The target is a bacterial TNase-like domain-containing protein.

Target sequence: MMLSYTYKAKVLRVVDGDTIDLEIDLGFRQFGKHRCRLHGIDTPETYGVKKDSVEYKAGWAAKDAVLKWLDQWALIEGEVGRCWEVLIRSHDGGYPRAGKYGRWIVEVYPYIQSDPKKKLSRKEVLNDNRSLNDYLVEAGHAVRKEY

Starting binder: SVLEDFLEEQDEDVRERFLDIAEDIIEKAQEGKLSYPLVQYLLDLVPEELEDKVEVVRELLEEKGVEISEEALEKIAEDYKEMMELQ

Folding the sequences together gives this model.
Amino acid sequence: MMLSYTYKAKVLRVVDGDTIDLEIDLGFRQFGKHRCRLHGIDTPETYGVKKDSVEYKAGWAAKDAVLKWLDQWALIEGEVGRCWEVLIRSHDGGYPRAGKYGRWIVEVYPYIQSDPKKKLSRKEVLNDNRSLNDYLVEAGHAVRKEY
Amino acid sequence: SVLEDFLEEQDEDVRERFLDIAEDIIEKAQEGKLSYPLVQYLLDLVPEELEDKVEVVRELLEEKGVEISEEALEKIAEDYKEMMELQ
């Protein structure tokens, strides 16, 4: 039985189809930059494979699909240009795993800011939107992965 | 130019992918939709050391009439360097 937590985050970089760098709002004015792994899915690799391979080309297609999915939800402009906000649900307690790399394992959802006077619950956002993780599988870029 | 030299030095696969993806991003930028992660993505497309990545991307944006402040690009480049250290 695993606890999961929900965090607001800004997307910093799309590393791979199943890996993104996020600036996570941890509460109490605490922020952390973390390389996050998309829970329960696997996409083709772009690292360590031959550049003329089917896997390499499929890996870049998955990476591009993540980029395009995120771009449709761009909501905030900052000093360094527009930023993308998302809502993430962490797995296994939301802390980095010790051992191999210590990555956060997450589901990523659109974060929709409405009128500042309106407040949507995180449950409402999570229930009303398909995750990026599910989208990638349904679009044919990712496969379900068991641990 | 640095951009032309970069393109001439790349394998055909890398050049073609760079041009295809960069075109899509530039179209968004010309519509006023350039964003922080799109610039990070452009830096990833350039398989060079960070300083050369930044110069290629700067030249590409300038050639296409896409405005980005020097301050913004410097911050993006510094963040890129930090993110290469993420686990």
């Amino acid at each position: 039985m695993m606890l999961s937590y929900t965090y607001k985050a800004k997307v910093l970089r799309v590393v791979d189809g199943d890996t993104i760098d996020l600036e996570i709002d941890l509460g109490f004015r605490q922020f952390g930059k973390h390389r996050c792994r998309l829970h329960g899915i696997d996409t083709p690799e772009t690292y360590g494979v031959k550049k003329d391979s089917v896997e390499y080309k499929a890996g870049w297609a998955a990476k591009d699909a993540v980029l395009k999915w995120l771009d449709q939800w761009a909501l905030i402009e900052g000093e360094v240009g527009r930023c993308w906000e998302v809502l993430i649900r962490s797995h296994d307690g939301g802390y980095p795993r010790a051992g191999k790399y210590g990555r956060w394992i997450v589901e990523v959802y659109p974060y929709i800011q409405s009128d500042p006077k309106k407040k949507l619950s995180r449950k409402e956002v999570l229930n009303d939107n398909r995750s990026l993780n599910d989208y990638l599988v349904e679009a044919g870029h990712a496969v379900r992965k068991e641990y | 130019s640095v951009l032309e030299d970069f393109l001439e030095e790349q394998d055909e696969d890398v050049r073609e992918r760079f041009l295809d993806i960069a075109e899509d991003i530039i179209e968004k930028a010309q519509e006023g939709k350039l964003s922080y992660p799109l610039v990070q993505y452009l830096l990833d497309l350039v398989p060079e050391e960070l300083e050369d990545k930044v110069e290629v991307v700067r030249e590409l944006l300038e050639e296409k009439g896409v405005e980005i402040s020097e301050e913004a690009l410097e911050k993006i480049a510094e963040d890129y360097k930090e993110m290469m250290e993420l686990q």

All structures and effects on binding described here are computer predictions, not measurements.

The first mutant combines Arg17Thr, Asp24Gln, Leu38Arg and Asp79Glu. In the starting binder, Arg17 rests on target Trp60, Leu38 on target Leu67 and Trp84, and Asp79 pairs with target Lys33, while Asp24 has no steady partner. The set is predicted to weaken binding greatly, and no reliable pose emerges. Putting a charge in Leu38's hydrophobic site is a plausible cause, though the mutations are not separated.

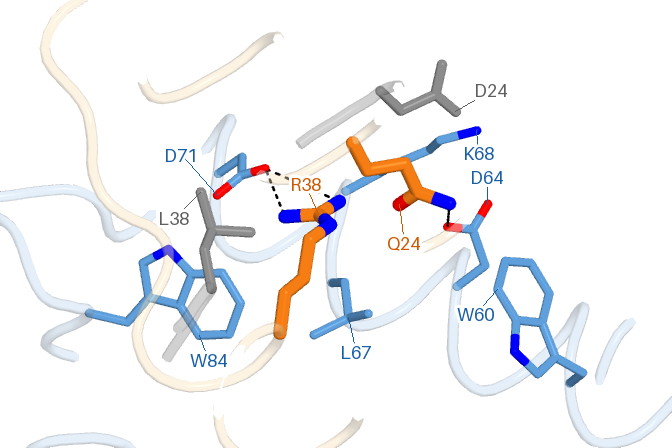
Leu38Arg and Asp24Gln near target Leu67, Asp71 and Trp84, with old side chains gray, new ones orange and target residues blue. Only one of the repeated predictions is pictured each time, with dashes for its possible hydrogen bonds; a bond that most other predictions lack is treated as absent in the text.

Leu86Arg changes a residue in the binder's tail that lies against target Asp21, His34 and Arg35. Predicted binding weakens, and the binder cannot be placed with confidence. Despite the nearby Asp21, a positive charge may sit poorly beside target Lys33 and Arg35.

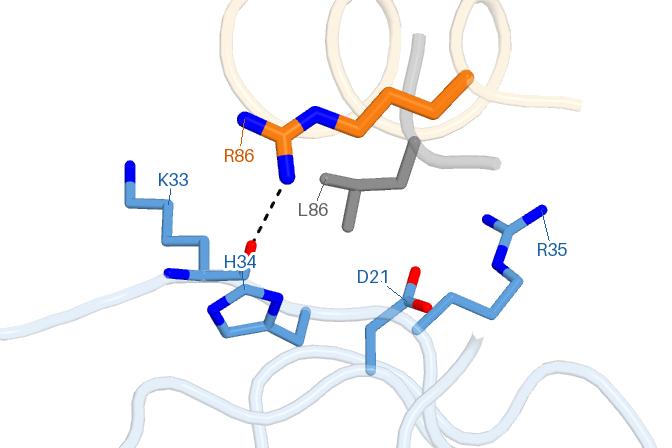
Leu86Arg with target Asp21, Lys33, His34 and Arg35.

Next come Lys33Glu, Ser35Asn, Tyr36Gln and Met83Leu. Binder Lys33 touches target Arg82, Ser35 grazes Arg82 and Trp84, and Tyr36 meets Val80 and bonds to the Arg82 backbone. Met83 lies on target Leu12, Arg13 and Asp21, with a backbone hydrogen bond to Arg35. Together the mutations are predicted to strengthen binding greatly, and this becomes the current lead. Leu83 keeps methionine's contacts, the other new residues only brush the target, and binder Pro37 reaches target Val11. Removing a positive charge beside Arg82 may help, but no mutation can be credited alone.

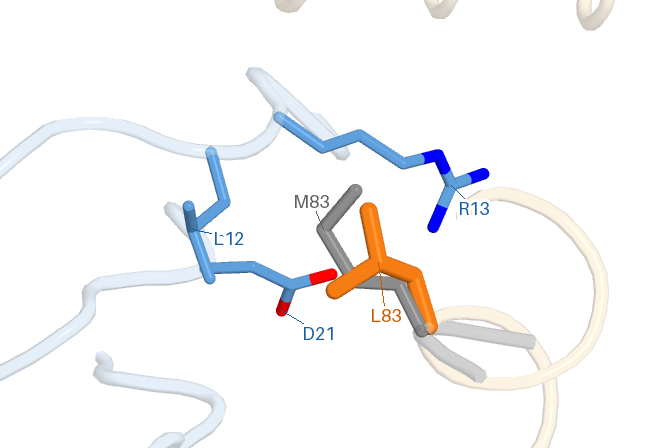
Met83Leu with target Leu12, Arg13 and Asp21.

Glu48Leu alters a binder loop residue with no steady target contact. It is predicted to strengthen binding and is carried forward. Leu48 has no steady partner either, so the effect is probably indirect: binder Glu33 settles against target Gly81 and Arg82, and binder Asp24 no longer sits close to the like charge of target Asp71.

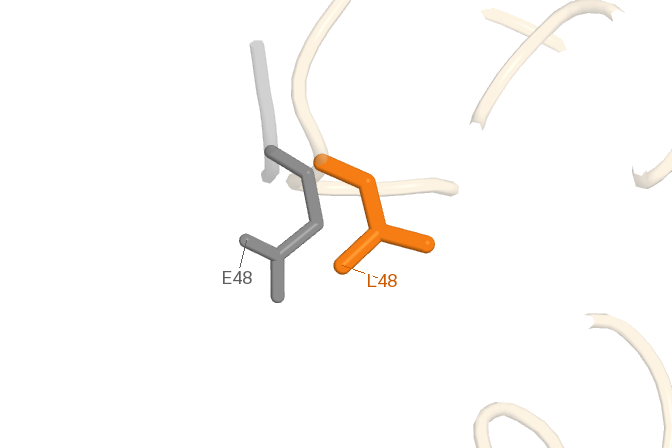
Glu48Leu, with no target residue close enough to draw.

Leu60Ile, in the binder's fourth helix, also replaces a residue without a lasting target contact. Predicted binding is essentially unchanged, so the current lead stays. Ile60 remains off the interface, which likely explains the tolerance, although binder Leu38 loses touch with target Leu67.

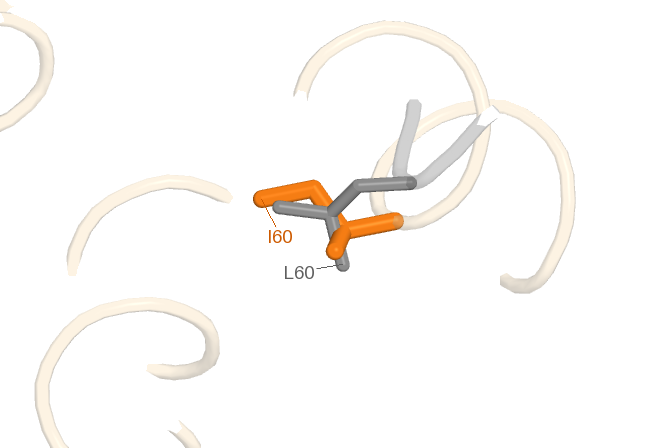
Leu60Ile, with no target residue in range.

Another mutant joins Glu31Leu, Asp44Tyr, Glu82Leu and Leu83Phe. Binder Glu31 has no steady partner, Asp44 and Glu82 form salt bridges with target Arg13 and Lys33 respectively, and Leu83 sits on target Leu12, Arg13 and Asp21. The prediction is much weaker binding, without a dependable pose. Lost charge pairing or crowding by the phenylalanine could each be responsible.

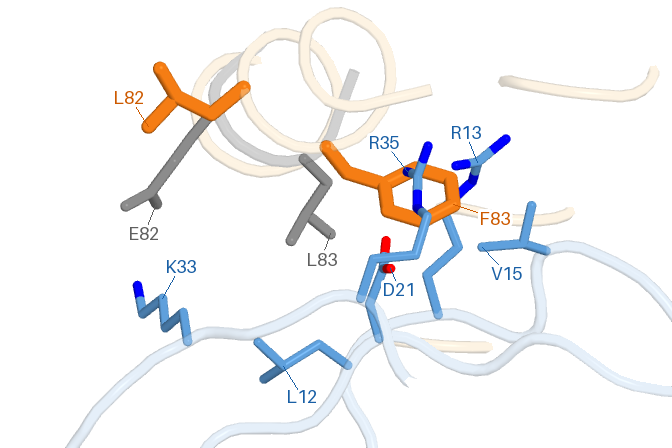
Leu83Phe and Glu82Leu laid onto the earlier design's pose, near target Leu12, Arg13, Asp21 and Lys33.

Leu45Tyr enlarges a residue in the binder's third helix that leans on target Trp60. This is predicted to weaken binding sharply. Tyr45 still meets Trp60, but binder Glu33 comes off target Arg82 and binder Glu82 packs less closely on target Lys33. The larger ring may shift how the whole binder sits.

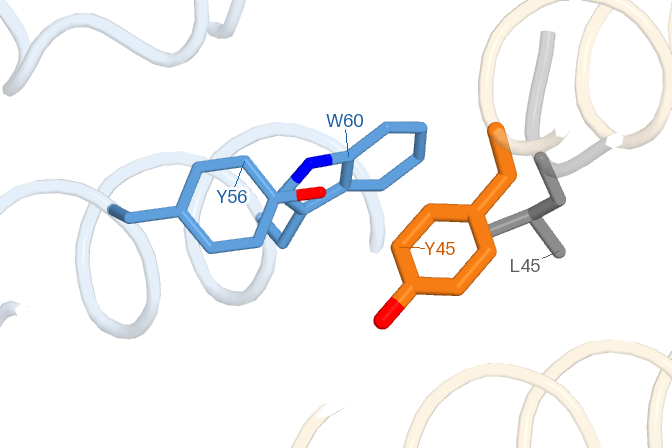
Leu45Tyr with target Tyr56 and Trp60.

Gln36Asp and Leu45Phe replace residues touching target Leu12 and Trp60, respectively. Again, predicted binding falls steeply. Asp36 finds no steady partner, and Phe45 stays on Trp60. Binder Pro47 gains target Lys51, but contacts with target Val11, Gly81 and Trp84 go. As with tyrosine, an aromatic ring at 45 may be too bulky, though Asp36 could share the blame.

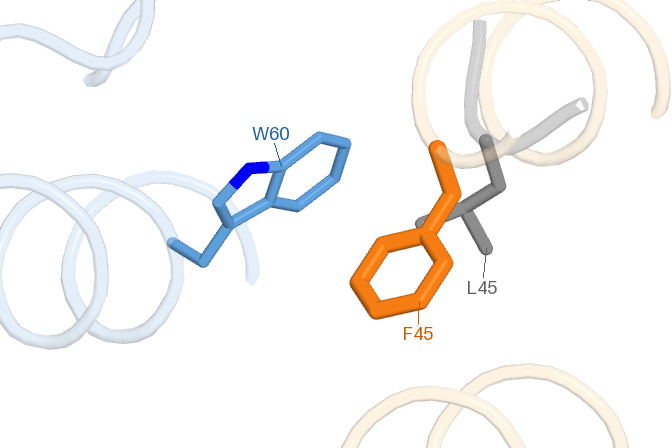
Leu45Phe with target Trp60.

Arg17Ser and Glu82Asp shorten two charged side chains. In the current lead, Arg17 lies on target Trp60 and pairs with Asp64, while Glu82 pairs with target Lys33. The mutant is predicted to weaken binding considerably. Neither replacement holds a steady contact, probably for lack of reach, and a new contact between binder Ile21 and Trp60 does not make up for it.

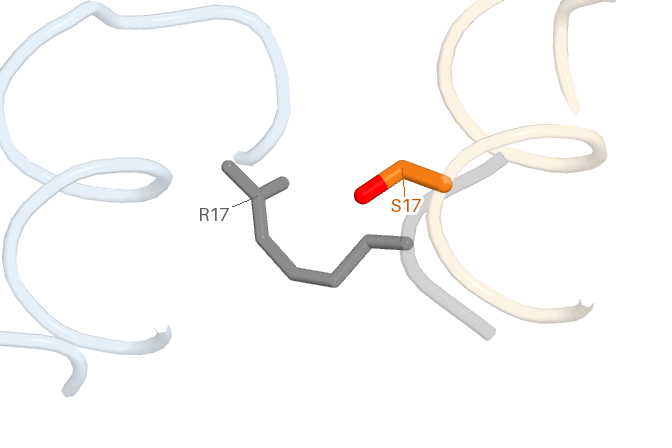
Arg17Ser, with the old binder laid onto the new pose and no target residue near enough to draw.

Leu86Val trims the tail residue that contacts target Asp21 and Arg35. A large drop in binding is predicted. Val86 keeps the packing and backbone hydrogen bond with Arg35 but no longer reaches Asp21, and binder Gln87 loses its bond to target Arg103. Valine seems too short to hold the tail in place.

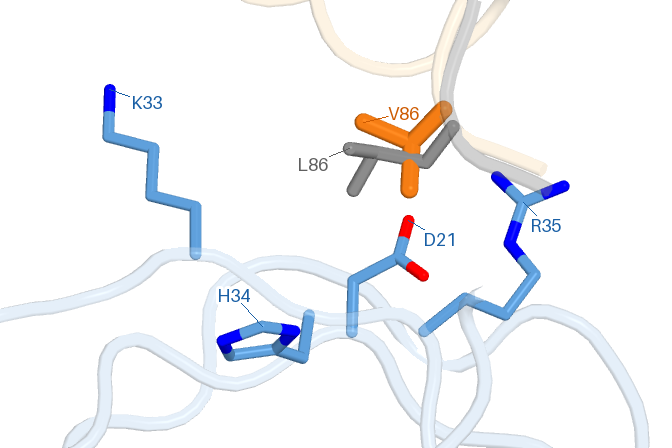
Leu86Val with target Asp21, Lys33, His34 and Arg35.

Leu83Glu and Gln87Phe change the residue on target Leu12, Arg13 and Asp21 and the one whose backbone bonds to target Arg103. The pair is predicted to weaken binding severely, leaving no trustworthy pose. Glutamate would bring a charge against Leu12 and the acidic Asp21, a likely penalty, but Phe87 may contribute too.

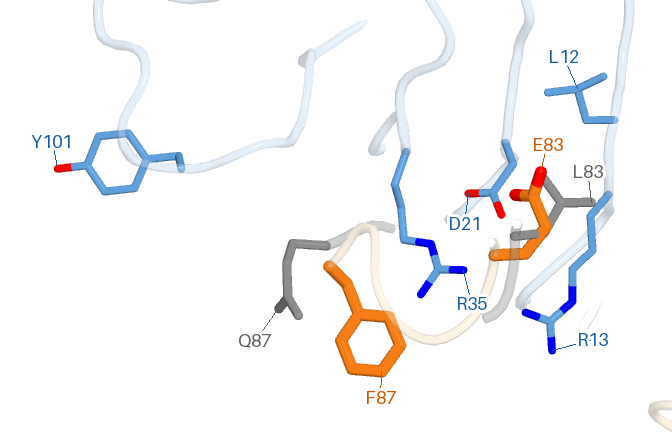
Leu83Glu and Gln87Phe with target Leu12, Arg13, Asp21, Arg35 and Tyr101.

Glu33Tyr comes with Leu86Met. Binder Glu33 touches target Gly81 and Arg82, and Leu86 touches target Asp21 and Arg35. Predicted binding strengthens, making this the current lead. Tyr33 covers target Leu75 and Arg82, and binder Leu34 gains a backbone hydrogen bond with Arg82. Met86 keeps leucine's contacts and adds target Lys33 and His34. A broad ring at 33 and a long, flexible, uncharged chain at 86 both appear to fit, though their shares are unknown.

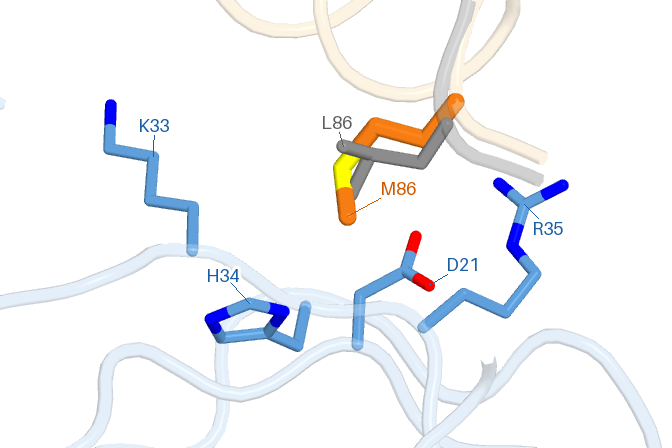
Leu86Met with target Asp21, Lys33, His34 and Arg35.

Pro37Trp and Tyr41Met both lie in the binder's third helix. Pro37 sits against target Cys83 and Trp84, while Tyr41 spans target Trp60, Lys63 and Leu67 and hydrogen-bonds to Asp64. Binding is predicted to be far weaker, and the pose becomes uncertain. Tryptophan may not fit proline's small space, and methionine lacks tyrosine's ring and hydroxyl.

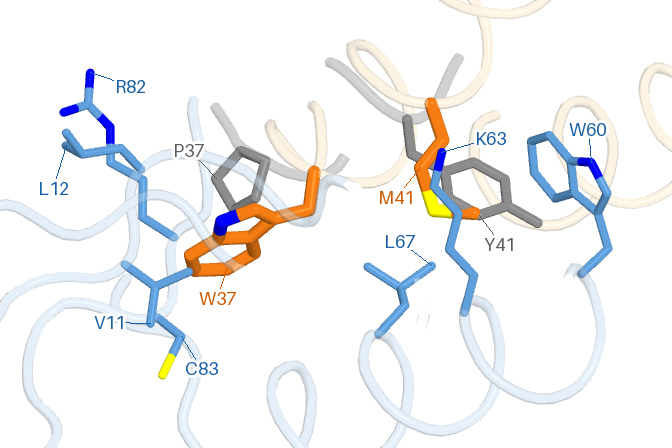
Pro37Trp and Tyr41Met with target Trp60, Lys63, Leu67, Arg82 and Cys83.

Asp13Leu and Tyr41Asn change a residue without steady contacts and that same tyrosine. They are predicted to weaken binding greatly. Leu13 reaches target Tyr56 and Lys57, but Asn41 offers only a hydrogen bond to target Lys63, and the binder's backbone bonds to target Arg82 disappear. Losing the tyrosine ring is the likelier cause, consistent with the Tyr41Met mutant.

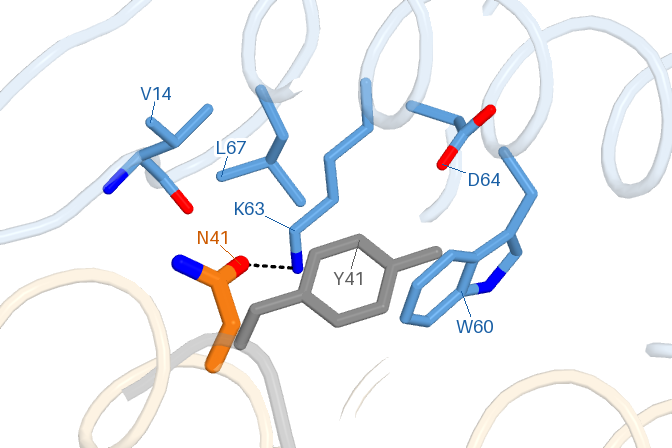
Tyr41Asn with target Trp60, Lys63, Asp64 and Leu67.

Arg17Trp is paired with Gln87Leu. Arg17 engages target Trp60 and Asp64, and Gln87 rests on target Tyr101 with its backbone bonded to Arg103. Much weaker binding is predicted. Trp17 contacts target Tyr56 and Trp60 but cannot form the salt bridge, and Leu87 only skims its neighbors. Either loss could matter.

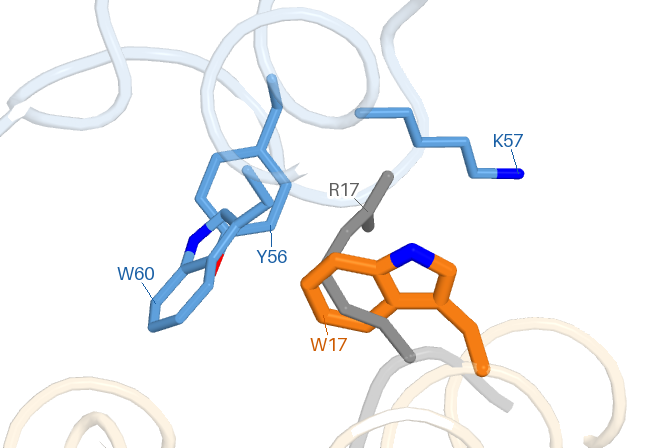
Arg17Trp near target Tyr56, Lys57 and Trp60, with the old binder laid onto the new pose.

Arg17Leu changes only the arginine on target Trp60 and Asp64. It too is predicted to weaken binding greatly. Leu17 keeps the Trp60 contact, but the Asp64 salt bridge is gone, as are the backbone bonds to target Arg82. New salt bridges to target Lys57 and Asp71 do not compensate. Hydrophobic contact alone seems insufficient here, and every mutant replacing Arg17 fares poorly.

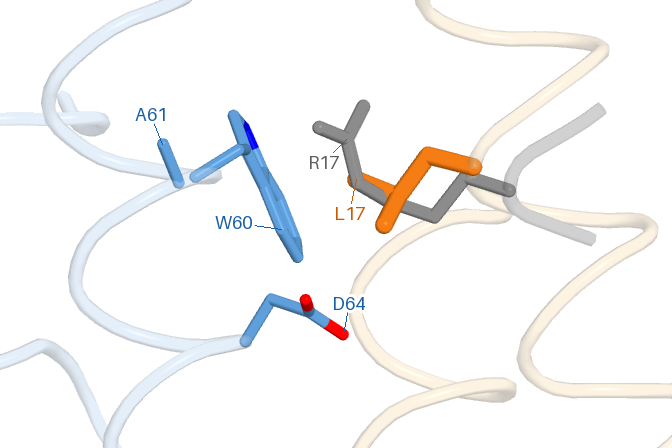
Arg17Leu with target Trp60, Ala61 and Asp64.

The best design overall is the Glu33Tyr and Leu86Met mutant, which also carries Ser35Asn, Tyr36Gln, Glu48Leu and Met83Leu. It has a confidently modelled interface and is predicted to bind far more strongly than the starting binder.

Final sequence: SVLEDFLEEQDEDVRERFLDIAEDIIEKAQEGYLNQPLVQYLLDLVPLELEDKVEVVRELLEEKGVEISEEALEKIAEDYKELMEMQ

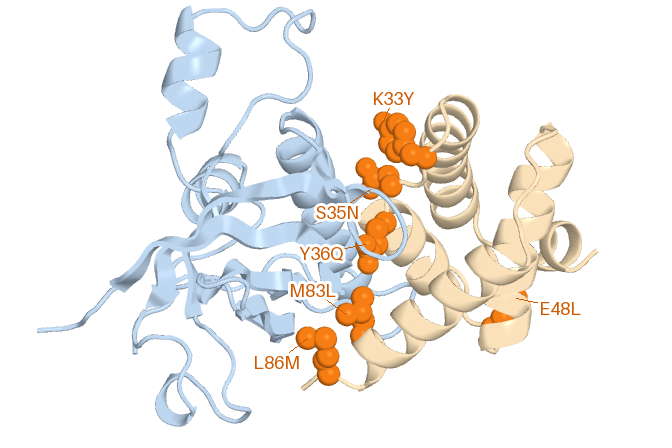
The final complex, with the target pale blue, the binder pale orange and side chains that differ from the start as orange spheres.

Against the target helix bearing Trp60, Asp64 and Leu67, the predictions favor binder Arg17 and Tyr41, each combining packing with a polar bond to Asp64, and leucine at 45. Around target Arg82 and Trp84, they favor Tyr33, a compact Pro37, a hydrophobic Leu38 and backbone pairing through binder residues 34 and 36. On the target's strands, they favor binder Asp44 and Glu82 opposite Arg13 and Lys33, leucine at 83 and methionine at 86, with Gln87 reaching target Tyr101 and Arg103. Leu48 is favored despite having no steady contact. Several of these preferences rest on combined mutations and are less certain. The predictions argue against replacing Arg17 or Tyr41, aromatic rings at 45, a short side chain at 86, and charges at 38, 83 or 86.